Biochemist: The binder covers a mostly helical surface, with adjoining loops, on a sigma-70 family RNA polymerase sigma factor from Weissella, possibly just one domain of it. The target sequence is MNIQAIRKWLTTEWPRLLAMAHYNREYMYLPEPTGENSKFGHKIVSQVFEIFASMPYKQSNAFFLRYVLNLPLRDISAITGLTTKRNQQLLNIALANFGDAFKPIYDFSKQ

The starting minibinder, 91 residues long, is MEKLLKLFSKKEKKLAKKIIEEAKEKLESKGKEFDEEIEKEVIKRFNTFEKILDKKIKKSPPEVKEVIEILARIFVLAGMLEIIVEKKLEE

Predicted structure:
Amino acid sequence: MNIQAIRKWLTTEWPRLLAMAHYNREYMYLPEPTGENSKFGHKIVSQVFEIFASMPYKQSNAFFLRYVLNLPLRDISAITGLTTKRNQQLLNIALANFGDAFKPIYDFSKQ
Amino acid sequence: MEKLLKLFSKKEKKLAKKIIEEAKEKLESKGKEFDEEIEKEVIKRFNTFEKILDKKIKKSPPEVKEVIEILARIFVLAGMLEIIVEKKLEE
Repeated sequence: MNIQAIRKWLTTEWPRLLAMAHYNREYMYLPEPTGENSKFGHKIVSQVFEIFASMPYKQSNAFFLRYVLNLPLRDISAITGLTTKRNQQLLNIALANFGDAFKPIYDFSKQ
Repeated sequence: MEKLLKLFSKKEKKLAKKIIEEAKEKLESKGKEFDEEIEKEVIKRFNTFEKILDKKIKKSPPEVKEVIEILARIFVLAGMLEIIVEKKLEE
């Protein structure tokens, strides 16, 4: 699993796709698409939201803190109240789940 | 619950309230209560997160900063509540 590729995608392409889908950041909703670009953005962004919603919040939270925000495990432990070992276990599970669910969009295991 | 909700902006409150209500329902289904002790613990951890996030945001590009601000706060709330609720249910 290429963790650096996943992080780069979530910090570069994800924001661009949110913009294409006209994600309403003020009210936190994804409007109905009106054209081909907004349809494409809407599809991808919806699938990512579904992936995060499909796993326990503690797993998706740890994933987001570590791989999107790039926080060290000690900071994640201060936030979650869990040990660094427990957070690492959650991260391993979340990474596998994300990579498997994300394959229809992009297969990060292929280089 | 009102103290915790005050941490969230108008645009965040609807989703934050939904997440808090789900945690409350889970506790009540097992005969437990979303009490002031739980609320204080969540606020404490959320304040810790905000201190760390503030340092991180100052170093991030604007487009990444915006994603961080919107998504991170809601995900962190949901994750903290799940962890704290699970501990409470094990007592």

Structural biologist: It meets that surface mainly through its third and fourth helices. Every structure and binding effect we discuss is computed rather than measured.

Biochemist: Do Arg45 to Ile and Gly79 to Tyr make it a better binder?

Structural biologist: No, a far worse one, by prediction. The binder's Arg45, in helix 3, starts out hydrogen-bonded to the backbone of target Ala78, while its Gly79, in helix 4, grazes target Tyr57, Lys58 and Asn61. The variant has no reliable pose. A ring may not fit where glycine sits, but either mutation could be responsible, and the starting design stays.

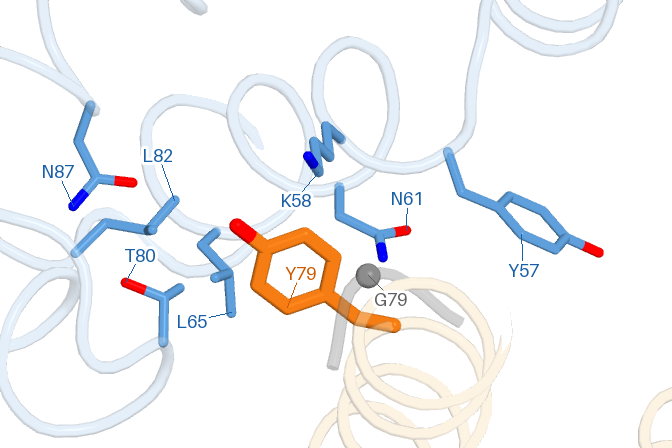
Gly79 to Tyr near target Tyr57, Lys58 and Asn61, with the old side chain gray, the new one orange and target residues blue. These views use one predicted model apiece and draw its polar contacts as dashes; only those that persist from model to model count as bonds in the text.

Biochemist: Suppose someone swaps Val76 to Thr. Is that an upgrade?

Structural biologist: Yes, a predicted upgrade. This helix 4 valine only brushes target Asn61, Leu65 and Ile79. Threonine is similar in size, but its hydroxyl hydrogen-bonds to Asn61. That probably explains the gain, even though the binder's Arg45 loses contact with target Ile79. This becomes the running best.

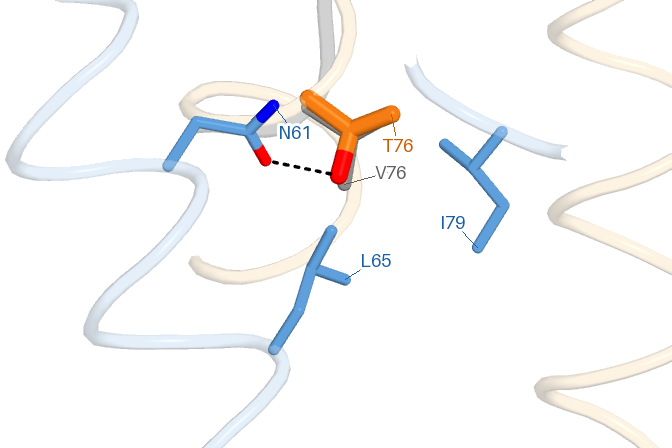
Val76 to Thr beside target Asn61, Leu65 and Ile79.

Biochemist: Explain what Met80 to Phe does to binding.

Structural biologist: It severely impairs predicted binding. The methionine, in helix 4, rests against target Ile79, and with phenylalanine no dependable pose emerges. Both are hydrophobic, so I suspect shape: a broad, rigid ring cannot adjust as methionine can.

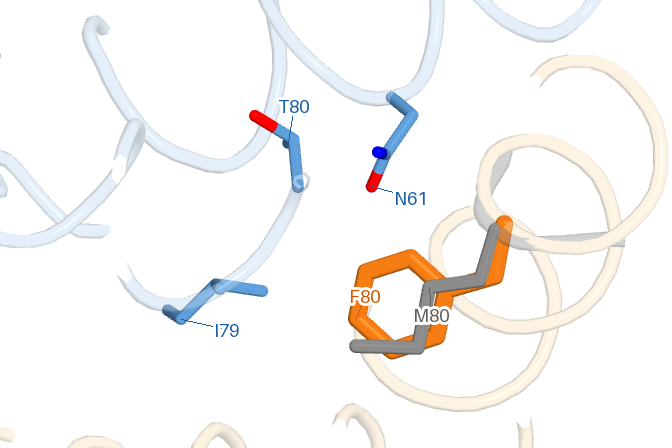
Met80 to Phe near target Asn61, Ile79 and Thr80.

Biochemist: Does Lys11 to Pro with Ile83 to Phe weaken or strengthen binding?

Structural biologist: It weakens it greatly in the model. The binder's Lys11 touches target Glu26, and its Ile83 lies against target Lys58, Thr80 and Leu82. Afterward the binder cannot be placed with confidence. Proline could disturb helix 2, or phenylalanine could crowd helix 4's contacts; the pair doesn't tell us which.

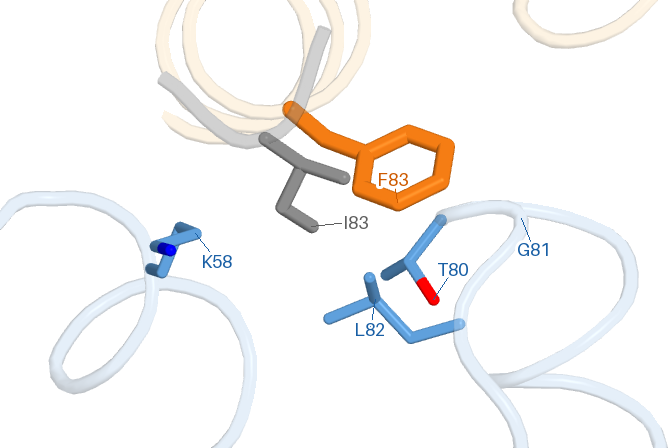
Ile83 to Phe beside target Lys58, Thr80 and Leu82.

Biochemist: Do Glu22 to Phe and Arg45 to Tyr make a better binder?

Structural biologist: No, the prediction is much worse. The binder's Glu22, in helix 2, hydrogen-bonds to target Tyr57; phenylalanine cannot, and finds no lasting contact. At position 45, arginine's packing on target Thr80 gives way to tyrosine's on target Gly81. Either loss could matter.

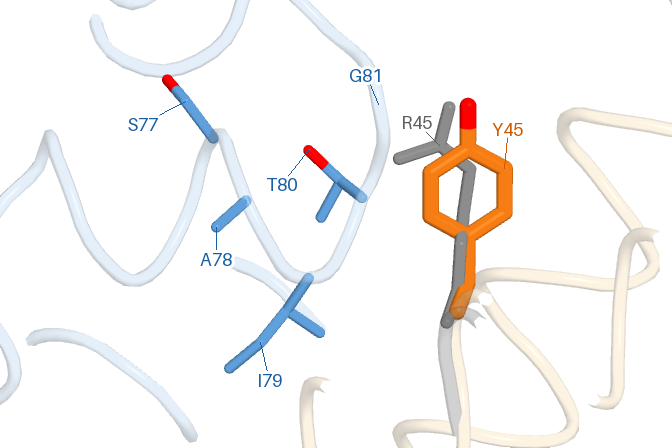
Arg45 to Tyr along the target stretch from Ser77 to Gly81.

Biochemist: Would Thr76 to Tyr be an upgrade?

Structural biologist: No, a steep computed downgrade. Threonine has its hydrogen bond to target Asn61, whereas tyrosine leaves no credible pose. Tyrosine has a hydroxyl too, but at the far end of a ring, so this site seems to need its polar group on a compact side chain.

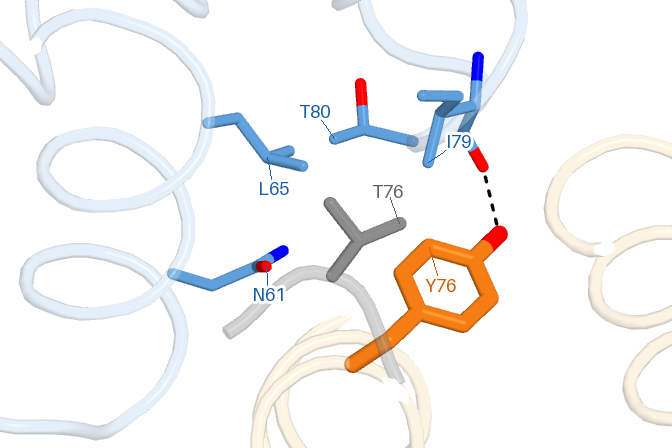
Thr76 to Tyr near target Asn61, Leu65 and Ile79.

Biochemist: Explain the effect of Met80 to Ile with Lys87 to Glu.

Structural biologist: Together they enhance predicted binding, and both carry forward. Isoleucine keeps methionine's packing against target Ile79. Position 87, further along helix 4, has no persistent contact with either charge, and the binder's Lys56 loses a hydrogen bond to the backbone of target Asn70. These contacts don't explain the gain, and neither mutation can take the credit alone.

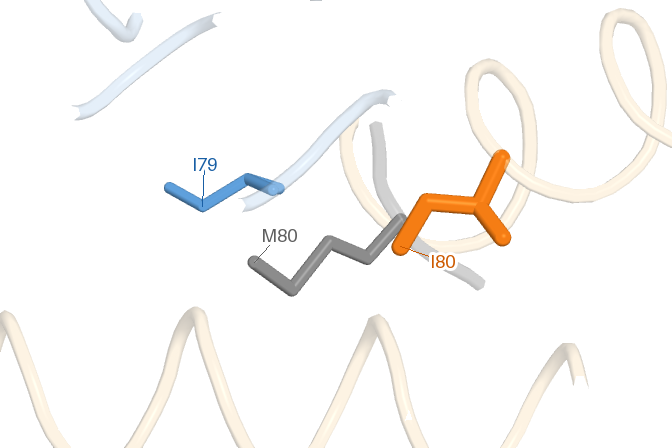
Met80 to Ile beside target Ile79.

Biochemist: Does Ile68 to Gln weaken or strengthen binding?

Structural biologist: Neither; the prediction holds about steady. In the running best, this helix 4 isoleucine lies against target Tyr23, Leu30 and Phe49. Glutamine leans on target Leu69 instead, which may compensate for leaving that hydrophobic patch. Isoleucine stays.

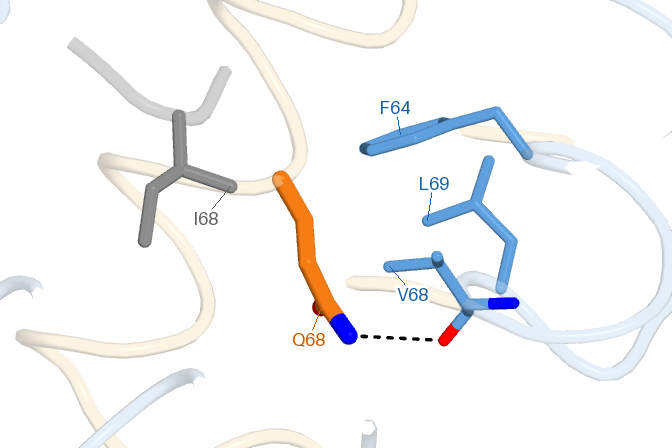
Ile68 to Gln near target Phe64, Val68 and Leu69, with the old binder laid onto the new pose.

Biochemist: Do Lys56 to Arg and Ile83 to Asn make a better binder?

Structural biologist: No, a far poorer one is predicted. In helix 3, arginine keeps lysine's packing on target Leu71 and salt bridge to target Asp75, and also reaches target Pro72. Asparagine still touches target Lys58 and Leu82, but trades packing on target Thr80 for a hydrogen bond to its backbone. The binder's Ile19 also gains contact with target Tyr57. Perhaps burying a polar amide costs more than these additions repay, though the mutations aren't separated.

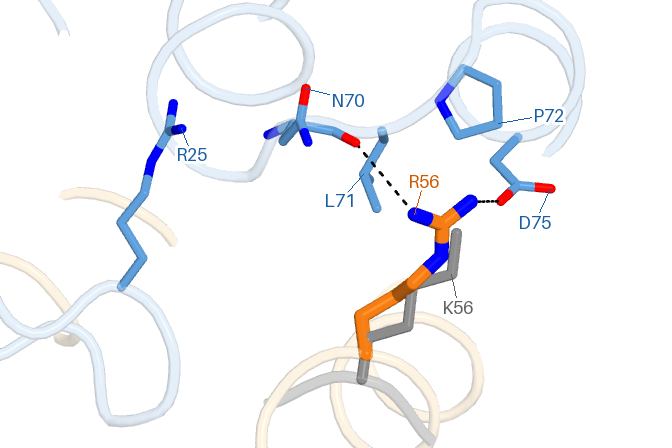
Lys56 to Arg beside target Leu71, Pro72 and Asp75.

Biochemist: Suppose we take Phe75 to Tyr with Ile83 to Phe. An upgrade?

Structural biologist: No, a large downgrade in the model. In helix 4, Phe75 contacts target Ala53 and Ser60; tyrosine contacts target Phe52, Ser60 and Phe64. Phenylalanine at binder position 83 keeps isoleucine's partners and adds target Leu90, and the binder's Lys56 regains its bond to target Asn70. The contacts alone don't explain the drop, though either larger side chain might strain the fit.

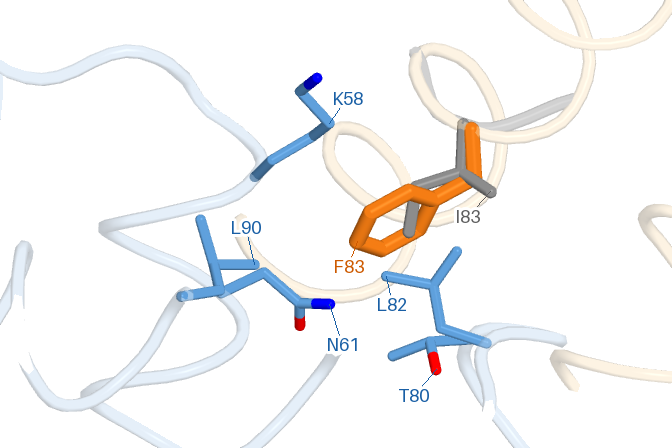
Ile83 to Phe near target Lys58, Thr80, Leu82 and Leu90, with the old binder laid onto the new pose.

Biochemist: Explain what Thr48 to Trp and Thr76 to Gln do together.

Structural biologist: They badly impair predicted binding. The binder's Thr48, in helix 3, sits against target Ala78 and Ile79, and its Thr76 bonds to target Asn61. With both enlarged, no trustworthy pose remains. Glutamine may be too long for that bond, in keeping with the tyrosine result, but tryptophan could be disruptive by itself.

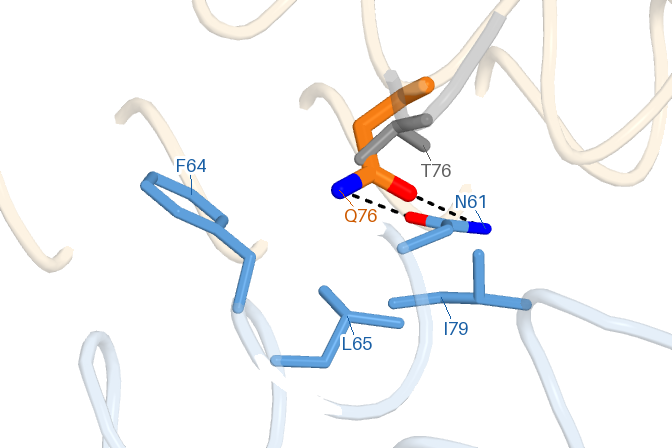
Thr76 to Gln near target Asn61, Phe64, Leu65 and Ile79.

Biochemist: Does Glu69 to Phe with Gly79 to Glu weaken or strengthen binding?

Structural biologist: It weakens it sharply, as computed. In helix 4, Glu69 rests on target Met28, and Gly79 skims target Tyr57, Lys58 and Asn61. The variant's placement is uncertain. As with tyrosine, there may be no room for a side chain at position 79, although each replacement comes with another mutation.

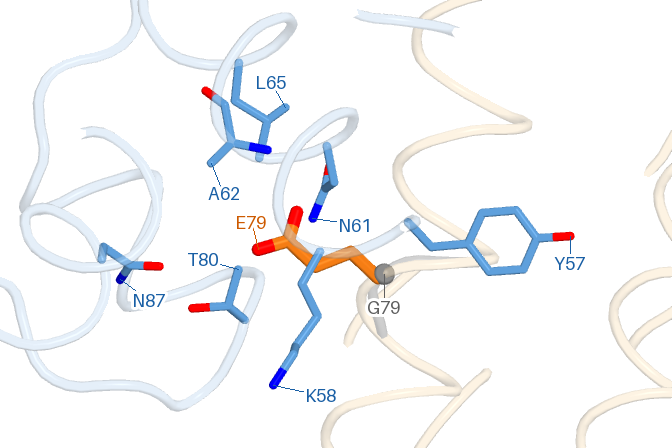
Gly79 to Glu near target Tyr57, Lys58 and Asn61, with the variant laid onto the earlier design's pose.

Biochemist: Do Thr48 to Val and Ile57 to Arg make a better binder?

Structural biologist: No, it's predicted to be little different. Valine matches threonine's shape and keeps its contacts with target Ala78 and Ile79. In the binder's loop, Ile57 touches target Glu26, Met28 and Leu69, whereas arginine holds on to nothing. The binder's Ala72 picks up target Leu69, so gains and losses may cancel. Neither mutation is kept.

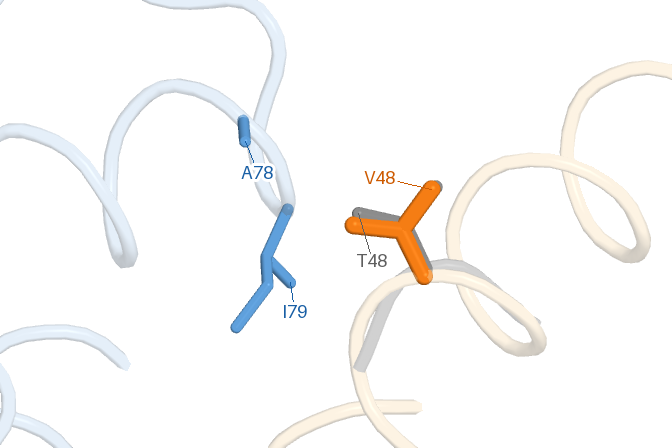
Thr48 to Val beside target Ala78 and Ile79, with the old binder laid onto the new pose.

Biochemist: Would swapping Phe75 to Ile and Glu86 to Asp be an upgrade?

Structural biologist: Yes, a computed upgrade, and both join the running best. Phenylalanine touches target Ala53 and Ser60, while isoleucine settles against target Ser60, Asn61 and Phe64. Further along helix 4, aspartate keeps glutamate's salt bridge to target Lys58 but not its packing. The binder's Val64 also gains target Tyr29. Smaller side chains may let the helix seat better, but the credit belongs to the pair.

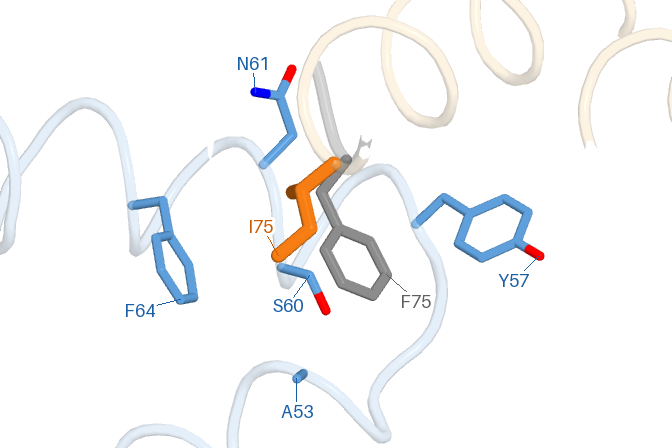
Phe75 to Ile among target Ala53, Ser60, Asn61 and Phe64.

Biochemist: Explain what Ile19 to Gly with Glu22 to Ala does.

Structural biologist: It impairs modelled binding. Helix 2 loses both Ile19's light touch on target Tyr57 and Glu22's hydrogen bond to it. The pose shifts: the binder's Lys11 meets target Glu26 and its Glu66 forms a salt bridge with target Arg25, but its Ile57 leaves target Glu26, Tyr27 and Met28. Helix 2 may help orient the binder, and glycine could also loosen that helix.

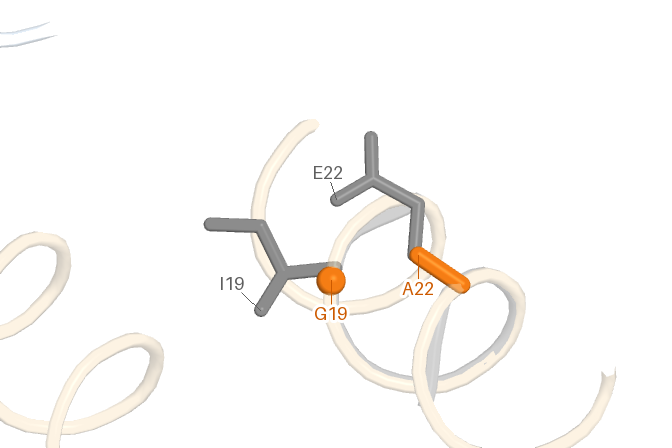
Glu22 to Ala and Ile19 to Gly, with the old binder laid onto the new pose and no target residue close enough to draw.

Biochemist: Does Ser60 to Asp with Glu69 to Lys weaken or strengthen binding?

Structural biologist: It weakens the predicted binding. Ser60, in the binder's loop, hydrogen-bonds to the backbone of target Tyr27; aspartate hardly reaches that residue. Lysine keeps glutamate's contact with target Met28, while the binder's Val64 loses target Tyr29. A looser grip on this target loop is plausible, but the charge reversal could contribute too.

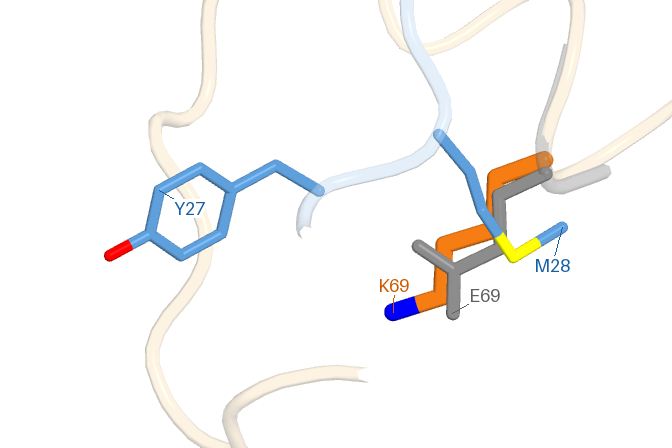
Glu69 to Lys beside target Tyr27 and Met28.

Biochemist: Does Glu87 to Asp make a better binder?

Structural biologist: No, a worse one, by prediction. Glutamate just brushes target Leu82 in the running best, and the shorter aspartate has no stable contact. The binder's Thr48 also loses target Ile79, and its Ile57 loses target Glu26 and Tyr27. Aspartate is less favorable in helices, which might matter, but the faint local contact explains little.

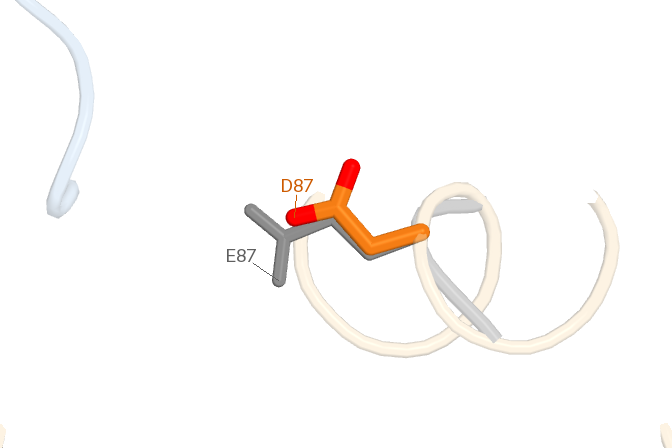
Glu87 to Asp, with the old binder laid onto the new pose and no target residue close enough to draw.

Biochemist: Which design is best overall?

Structural biologist: The one carrying Phe75 to Ile, Val76 to Thr, Met80 to Ile, Glu86 to Asp and Lys87 to Glu, all in helix 4. It is predicted to bind far better than the start, with a confidently modelled interface. Its sequence is MEKLLKLFSKKEKKLAKKIIEEAKEKLESKGKEFDEEIEKEVIKRFNTFEKILDKKIKKSPPEVKEVIEILARIITLAGILEIIVDEKLEE

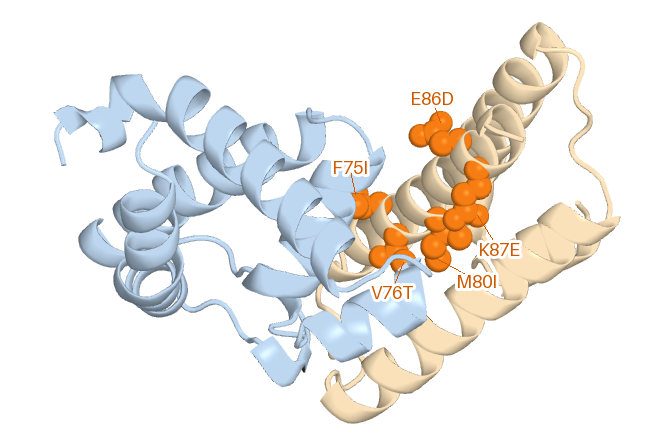
The whole final complex, with the target pale blue, the binder pale orange and side chains that differ from the start as orange spheres.

Biochemist: So what does this target want from a binder?

Structural biologist: The predictions favor a close-fitting helix 4 with modest side chains. The clearest preference is a small hydrogen-bonding residue, threonine, at binder position 76, facing target Asn61. Around it, the best design has isoleucines at 75, 80 and 83, against target Phe64, Ile79 and Leu82 respectively, glycine at 79, and an acid at 86 for target Lys58. At 87, glutamate is favored over aspartate.

Helix 3 adds hydrophobic packing from the binder's Phe49, Ile52 and Leu53 across target Leu65, Leu69, Leu71 and Ile79, though no variant probes those three. At the edges, the predictions favor keeping the hydrogen bonds from binder Glu22 to target Tyr57 and from binder Ser60 to target Tyr27, on evidence from paired mutations.

Above all, they disfavor added bulk. Aromatic rings at binder position 76 or 80 are each enough to leave no reliable pose, and variants that fill position 79 or enlarge 83 also fare far worse, though always alongside another mutation.